# Reading a nanobody interface, mutation by mutation

The target is a DUF2218 domain-containing protein from Terasakiella pusilla: MIGCHAIVKTEQASKYLQQLCKHFSHKIEVEYTPTAGLIKFPPAFCELKATPDSLTFYFETESTENQKVYQDVLESHLVRFAHKETLSFVWKEGAV

The binder starts as this nanobody: EVQLVESGGGLVQAGGSLRLSCVASGIDLDMDWMAWYRQPPGNERDWVATISDDTPKYADSVKGRFTVSRDNAKNTLYLQMNSLEPEDTATYYCWDPLRNIWGQGTLVTVSS

Predicted complex (target, then binder):
Amino acid sequence: MIGCHAIVKTEQASKYLQQLCKHFSHKIEVEYTPTAGLIKFPPAFCELKATPDSLTFYFETESTENQKVYQDVLESHLVRFAHKETLSFVWKEGAV
Amino acid sequence: EVQLVESGGGLVQAGGSLRLSCVASGIDLDMDWMAWYRQPPGNERDWVATISDDTPKYADSVKGRFTVSRDNAKNTLYLQMNSLEPEDTATYYCWDPLRNIWGQGTLVTVSS
């Protein structure tokens, strides 16, 4: 398993966390609260954490090629939810 | 039980075109995001294209030649391959990243 993370600066972190988790919960297993989420794509998964000023993603995936696919899909969904602001994604290897 | 079945592969001359299909069965597949990969003979599986909603992304080696699309009514993902080159020879797979399900693959051979 290969890990990566991103920290996205936003004052709307809890809102976006819940929107994203609700969206995927129609398709796959998701657990979430207003401040923490877990989206399961076995054997991969994505953890989310919201603070007043940031939304943090942590992915574990089987390969760097699969990692790219998951990153692209998350970014595209958040961009759609965040129609009132521009989000910046910087993915880094490993855990937060 | 979800299954993905690729079809449409075969032998084609360089410069030719093929359209691959990936049909999902077992559930009503959400086509929000799907991917195509390929494995050239004796090599690792390489990413080819991803479609998320109506926004596709492509590997540089296929950009401008390949087009990914979907038909929601048929629960089918397509890969249109134009201007094929011998280096496009590979077994092509579709992948559902949400469920981590791969098809069994369809062989494309491009002859010079």

The target site is mostly helical, including F24, K27 and a stretch from E65 to R80, with strand residue F41 and loop residues I28, P42, P43 and E62 alongside. Numbering runs sequentially along each chain, not by an antibody scheme.

All structures and effects on binding here are computed predictions, not measurements. Each variant mutates the binder of the incumbent, the best design so far, and is compared with it.

## 1. S52A+P56I+K57R

In CDR2, S52 grazes target V73, S76 and H77, P56 has no steady contact, and K57 forms a salt bridge with target D72. How does S52A+P56I+K57R fare?

Result: It outperforms the start in silico and becomes the incumbent. A52 packs on target V73, R57 bridges both D72 and E75, and I56 stays clear. Arginine's broad charged group plausibly suits the acidic pair, though no mutation is tested alone.

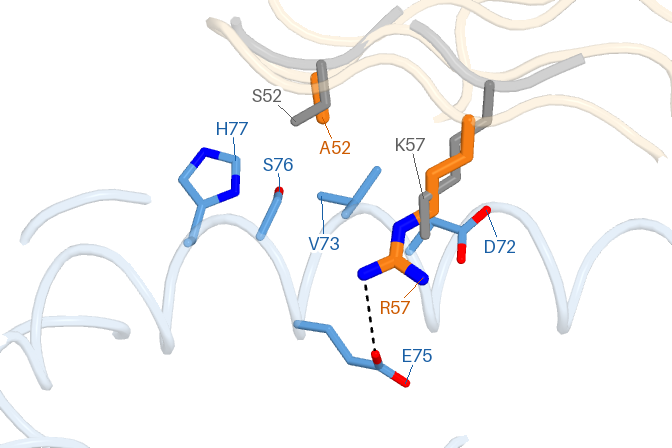
K57R and S52A beside target D72, V73 and E75, with old side chains gray, new ones orange and target residues blue. Here and below, any dashes link polar atoms that lie close in one sampled model; the text follows the consensus of the predictions, so the two can differ.

## 2. P97L+N100L

CDR3's P97 packs on target V69 and Y70, and its backbone hydrogen-bonds to Y70. N100 skims target P42, P43 and E62. What does P97L+N100L do?

Result: The predicted loss is large, and the binder cannot be placed reliably. Either leucine may disturb how CDR3 sits.

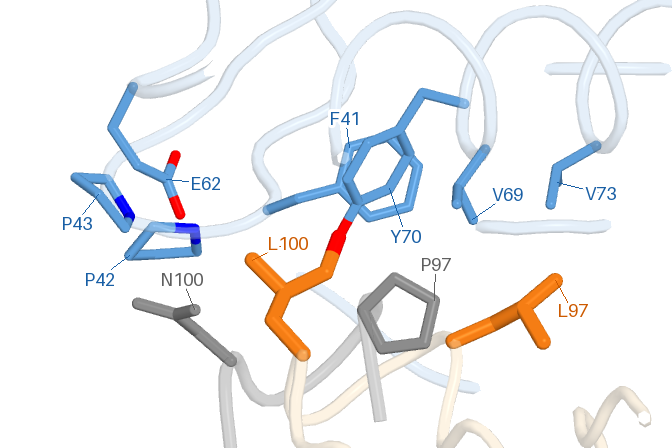
P97L and N100L near target P42, P43, V69 and Y70.

## 3. M31E

CDR1's M31 has no lasting target contact. Does M31E matter?

Result: The variant ranks lower, and its binding pose is uncertain. Contacts do not explain this; methionine may help support the loop's shape.

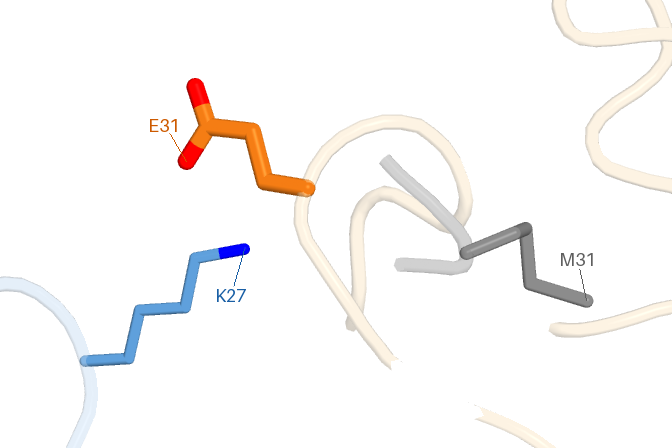
M31E, overlaid on the incumbent's pose, near target K27.

## 4. R57Y

CDR2's R57 forms salt bridges with target D72 and E75. How does R57Y compare?

Result: It comes out far behind in the prediction, without a dependable pose. Lysine and arginine both pair with D72, so losing the positive charge is the likely cause.

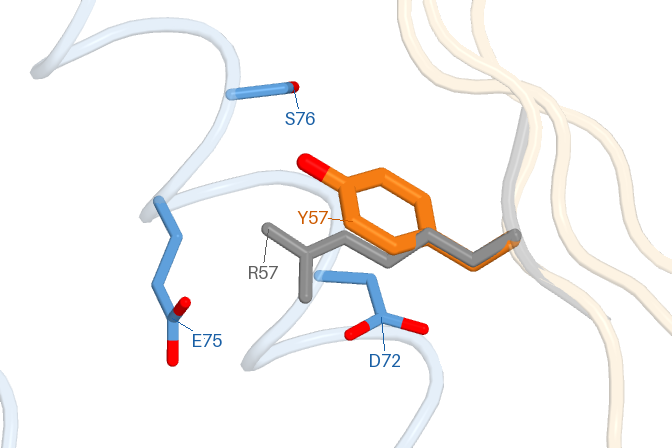
R57Y, overlaid on the incumbent's pose, by target D72, E75 and S76.

## 5. A52Q

CDR2's A52 rests against target V73. What follows from A52Q?

Result: It underperforms heavily in silico, and no clear pose emerges. Serine and alanine both fit here, suggesting that glutamine is too long for the space against the helix.

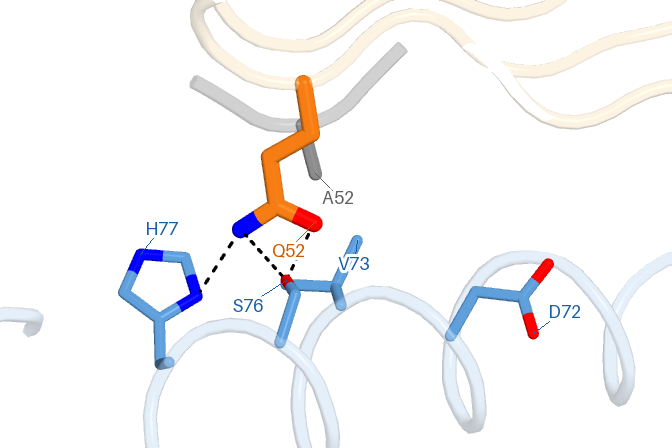
A52Q facing target D72, V73, S76 and H77.

## 6. W33D

CDR1's W33 packs on target F24, K27, V73 and H77 and hydrogen-bonds to H77. How does W33D rank?

Result: A large predicted gain makes this the incumbent. D33 keeps the V73 and H77 contacts, hydrogen bond included, while binder L98 now packs on target F24. Aspartate may serve the histidine without tryptophan's crowding, and its charge may suit the nearby basic residues.

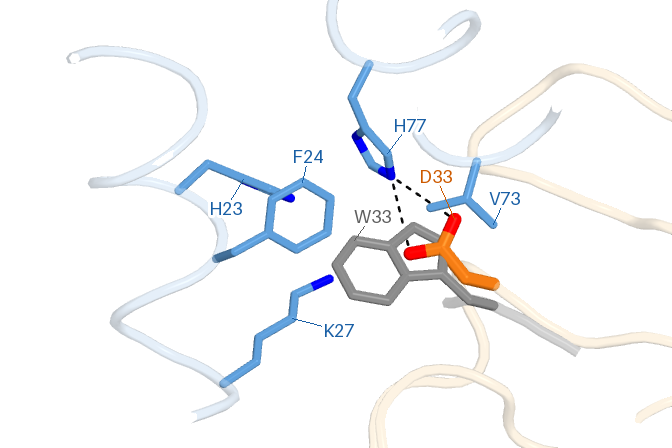
W33D among target F24, K27, V73 and H77.

## 7. T50H+D53H+T55Y

In CDR2, T50 brushes target V69 and D72, D53 packs on target H77 and salt-bridges R80, and T55 hydrogen-bonds to target S76. What does T50H+D53H+T55Y bring?

Result: The prediction is about level, so the incumbent stays. H50 hydrogen-bonds to target D72, and all the new rings pack along the helix. This may merely offset losing the R80 salt bridge and binder Y37's contacts with target E65 and V69.

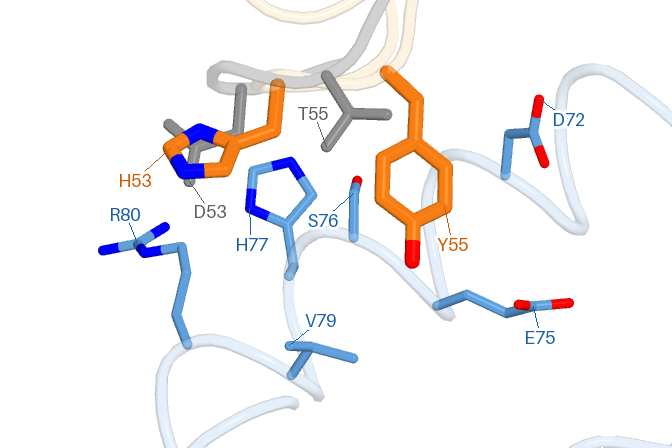
D53H and T55Y along target D72, E75, S76, H77 and R80.

## 8. L29I

CDR1's L29 makes no consistent contact with the target. What is the effect of L29I?

Result: The ranking is essentially unchanged, and L29 is kept. I29 also stays off the target, so this swap between similar side chains probably leaves the interface alone.

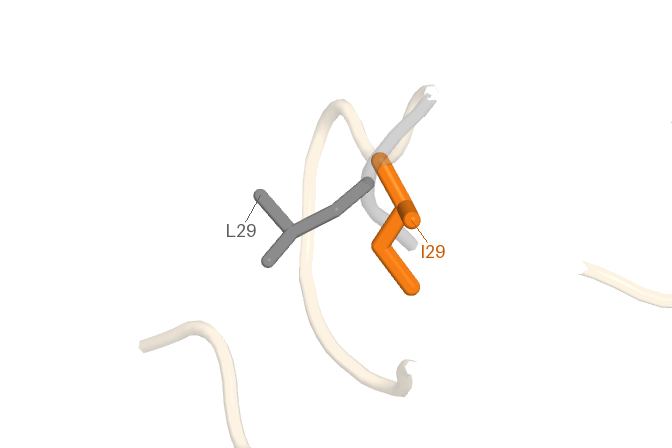
L29I, with no target residue close enough to draw.

## 9. T50F+R99W

CDR2's T50 lightly touches target V69 and D72, as CDR3's R99 does target K27 and I28. How does T50F+R99W perform?

Result: It ranks far lower, with no trustworthy pose. Light contact need not mean spare room, and either aromatic ring could be crowding the interface.

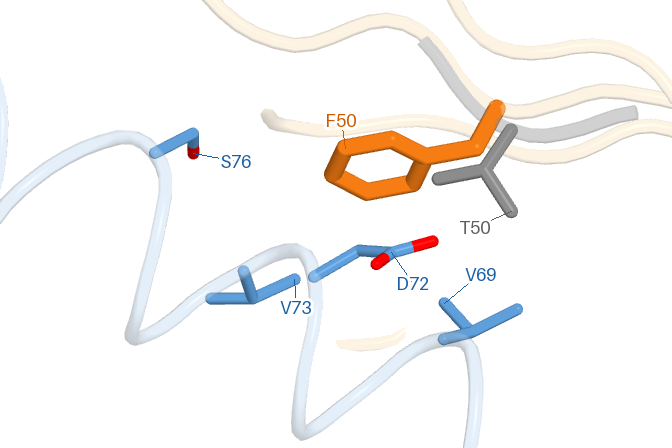
T50F beside target V69, D72, V73 and S76.

## 10. D32N+L98M

CDR1's D32 salt-bridges target K27, and CDR3's L98 packs on target F24, I28 and F41. Where does D32N+L98M land?

Result: It comes out behind in the prediction. M98 keeps that packing and adds target Y70, but N32 only grazes K27, and binder D30 loses its own bridge to that lysine. Weaker charge pairing is a plausible cause, though methionine may contribute.

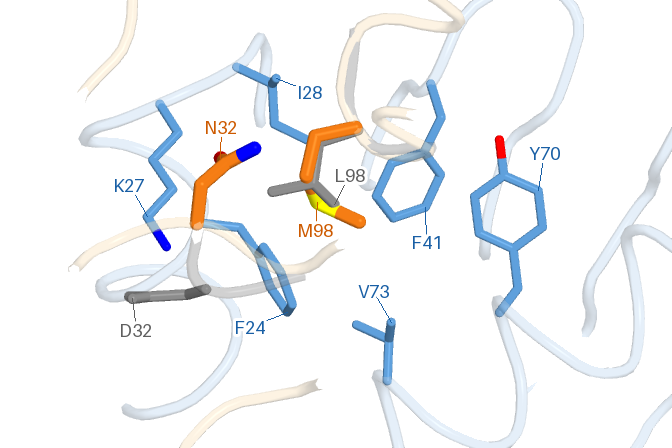
L98M and D32N near target F24, K27, I28, F41 and Y70.

## 11. D30V+N100Y

CDR1's D30 salt-bridges target K27, while CDR3's N100 just reaches target P42 and P43. What happens with D30V+N100Y?

Result: The pair underperforms in silico. Y100 packs on target P42, P43, A44, E62 and Y70 and hydrogen-bonds to E62 and N66, but V30 leaves K27. Losing that polar contact may outweigh the additions, or the tyrosine may itself be costly.

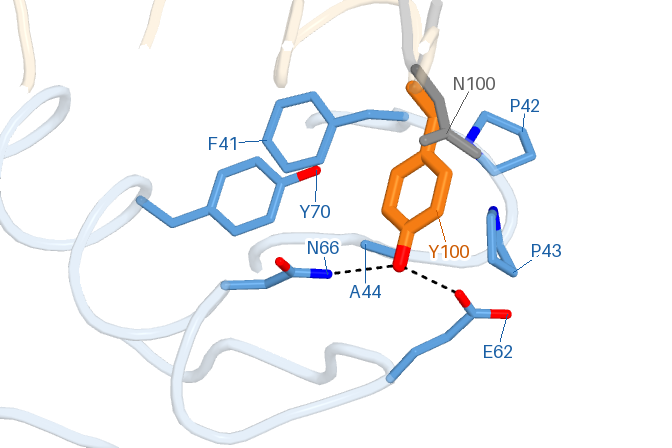
N100Y among target P42, P43, A44, E62, N66 and Y70.

## 12. P97V

CDR3's P97 lies on target V69 and Y70, with a backbone hydrogen bond to Y70. How does P97V compare?

Result: The prediction hardly moves, and the incumbent holds. V97 keeps the packing without the hydrogen bond, suggesting that a compact nonpolar side chain matters more here than proline's ring.

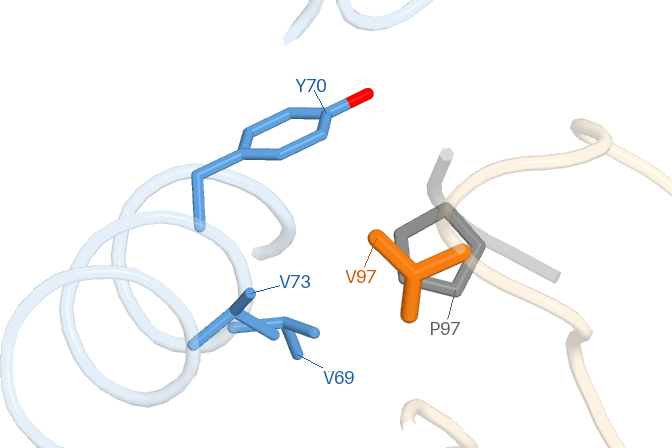
P97V against target V69, Y70 and V73.

## 13. D33A+T50L+R99S

CDR1's D33 packs on target V73 and hydrogen-bonds to H77. CDR2's T50 skims target V69 and D72, and CDR3's R99 skims target K27 and I28. What does D33A+T50L+R99S yield?

Result: A large loss is predicted. A33 retains only V73, L50 presses on the charged D72, and S99 grazes K27. Losing the H77 bond or putting leucine against an acid could each hurt, but the causes cannot be separated.

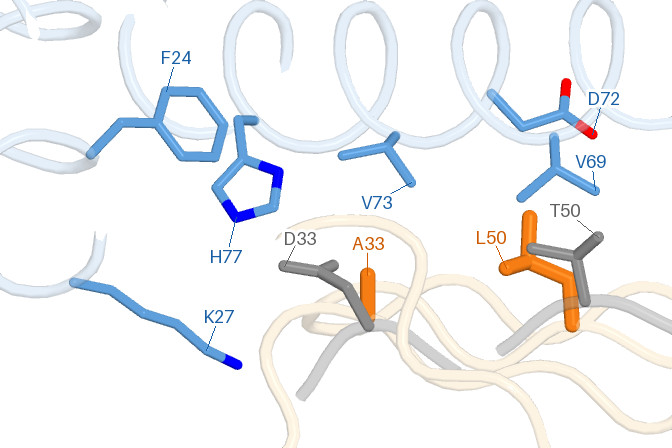
D33A and T50L near target V69, D72, V73 and H77.

## 14. T55S

CDR2's T55 hydrogen-bonds to target S76. Does T55S change the ranking?

Result: It roughly ties in silico and is not adopted. S55 touches S76 only lightly, so neither threonine's methyl group nor a steady bond here seems essential.

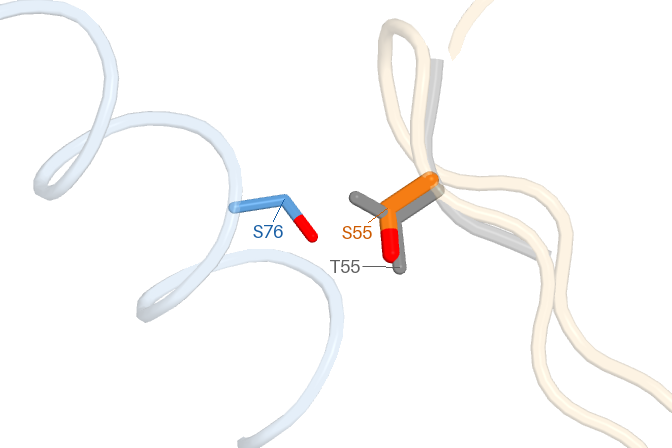
T55S next to target S76.

## 15. T55N+P97M

CDR2's T55 bonds to target S76, and CDR3's P97 sits on target V69 and Y70. How does T55N+P97M fare?

Result: It falls far behind in the prediction. N55 moves to target R80, while M97 trades V69 and Y70 for F24, F41 and V73. Longer side chains at 97 may displace CDR3, though neither methionine nor leucine is tested alone.

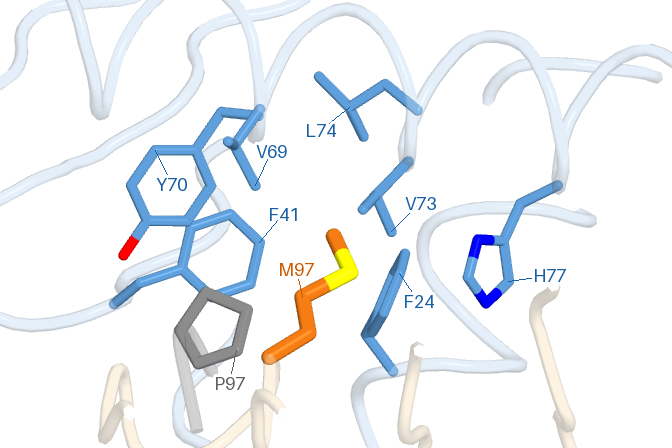
P97M among target F24, F41, V69, Y70 and V73.

## 16. D30N+D53I

CDR1's D30 and CDR2's D53 form salt bridges with target K27 and R80, respectively. What comes of D30N+D53I?

Result: No clear change is predicted, so the incumbent remains. N30 hydrogen-bonds to K27, I53 packs on target S76, H77 and R80, and binder D32 loses its K27 bridge. Hydrogen bonding and packing can apparently stand in for these charge pairs.

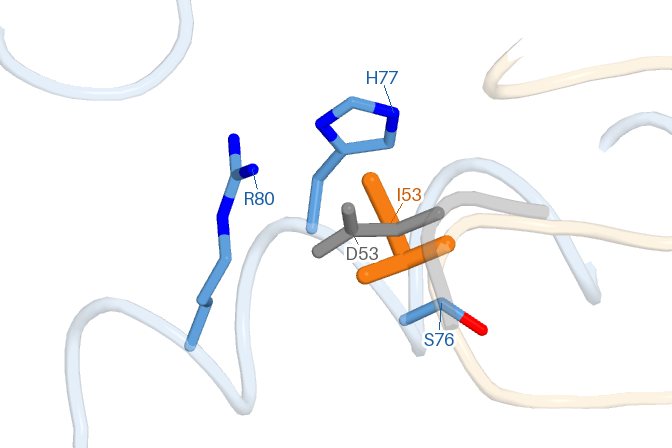
D53I beside target S76, H77 and R80.

## 17. T55S+P97V

CDR2's T55 hydrogen-bonds to target S76, while CDR3's P97 contacts target V69 and Y70. What does the combination T55S+P97V do?

Result: It ranks higher and becomes the incumbent, although each mutation alone was neutral. S55 keeps the S76 bond and V97 the packing, while binder Y37 and R57 add packing on target E65 and E75, respectively. The binder may settle more snugly, but the contacts do not clearly explain the joint gain.

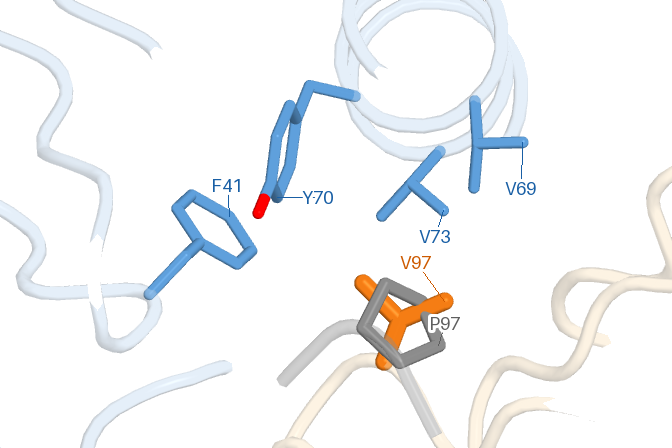
P97V near target F41, V69, Y70 and V73.

## 18. T50Y

CDR2's T50 now packs on target D72 and hydrogen-bonds to it. How does T50Y rank?

Result: It underperforms by a wide margin in silico, with no reliable pose. Tyrosine is probably too large here. The smaller, polar histidine was tolerated alongside other mutations, whereas variants with phenylalanine or leucine also ranked far lower.

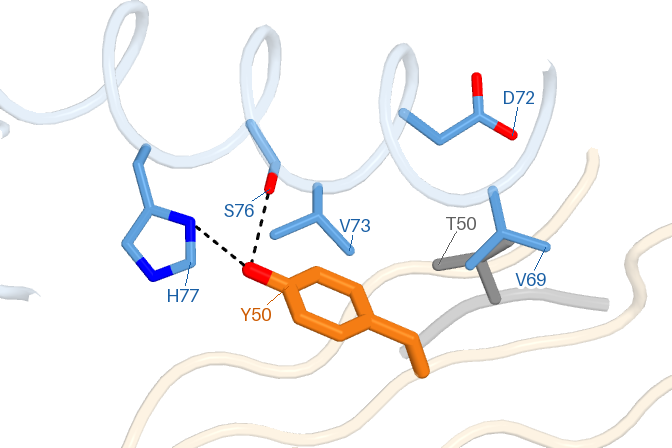
T50Y facing target V69, D72, V73, S76 and H77.

## What this target wants from a binder

The best design is variant 17, which carries W33D+S52A+T55S+P56I+K57R+P97V and ranks far above the start, with a confidently predicted interface.

Its sequence is: EVQLVESGGGLVQAGGSLRLSCVASGIDLDMDDMAWYRQPPGNERDWVATIADDSIRYADSVKGRFTVSRDNAKNTLYLQMNSLEPEDTATYYCWDVLRNIWGQGTLVTVSS

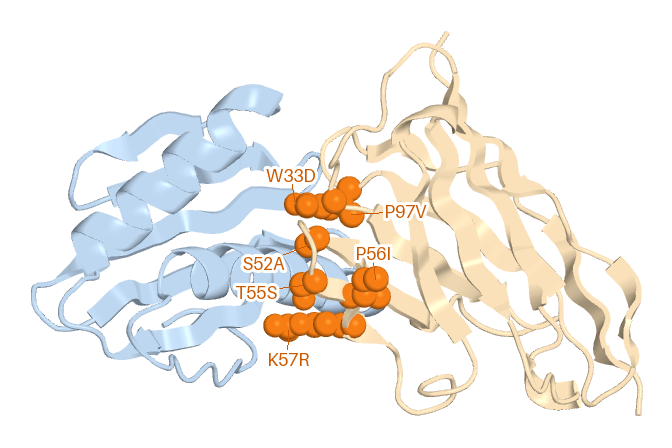
The final complex, with the target pale blue, the binder pale orange and side chains changed from the start as orange spheres.

Along the target helix, the predictions favor compact side chains and matched polar partners: aspartate at binder 33 for target H77, alanine at 52 against V73, threonine at 50 for D72, and a positive charge at 57 for D72 and E75. Serine at binder 55, facing target S76, helps when paired with valine at 97.

In CDR3, they favor compact nonpolar packing from binder 97 on target V69 and Y70, with L98 covering target F24, I28 and F41. Binder W95 and framework Y37 and W47 also carry the modelled interface, though none is varied. Binder D32 and D53 pair with target K27 and R80, but other contacts can replace those salt bridges.

The predictions argue against tryptophan at binder 33, glutamate at 31, glutamine at 52 and tyrosine at 50 or 57. Less certainly, they disfavor long side chains at 97 and valine at 30. Extra contacts alone do not ensure better predicted binding.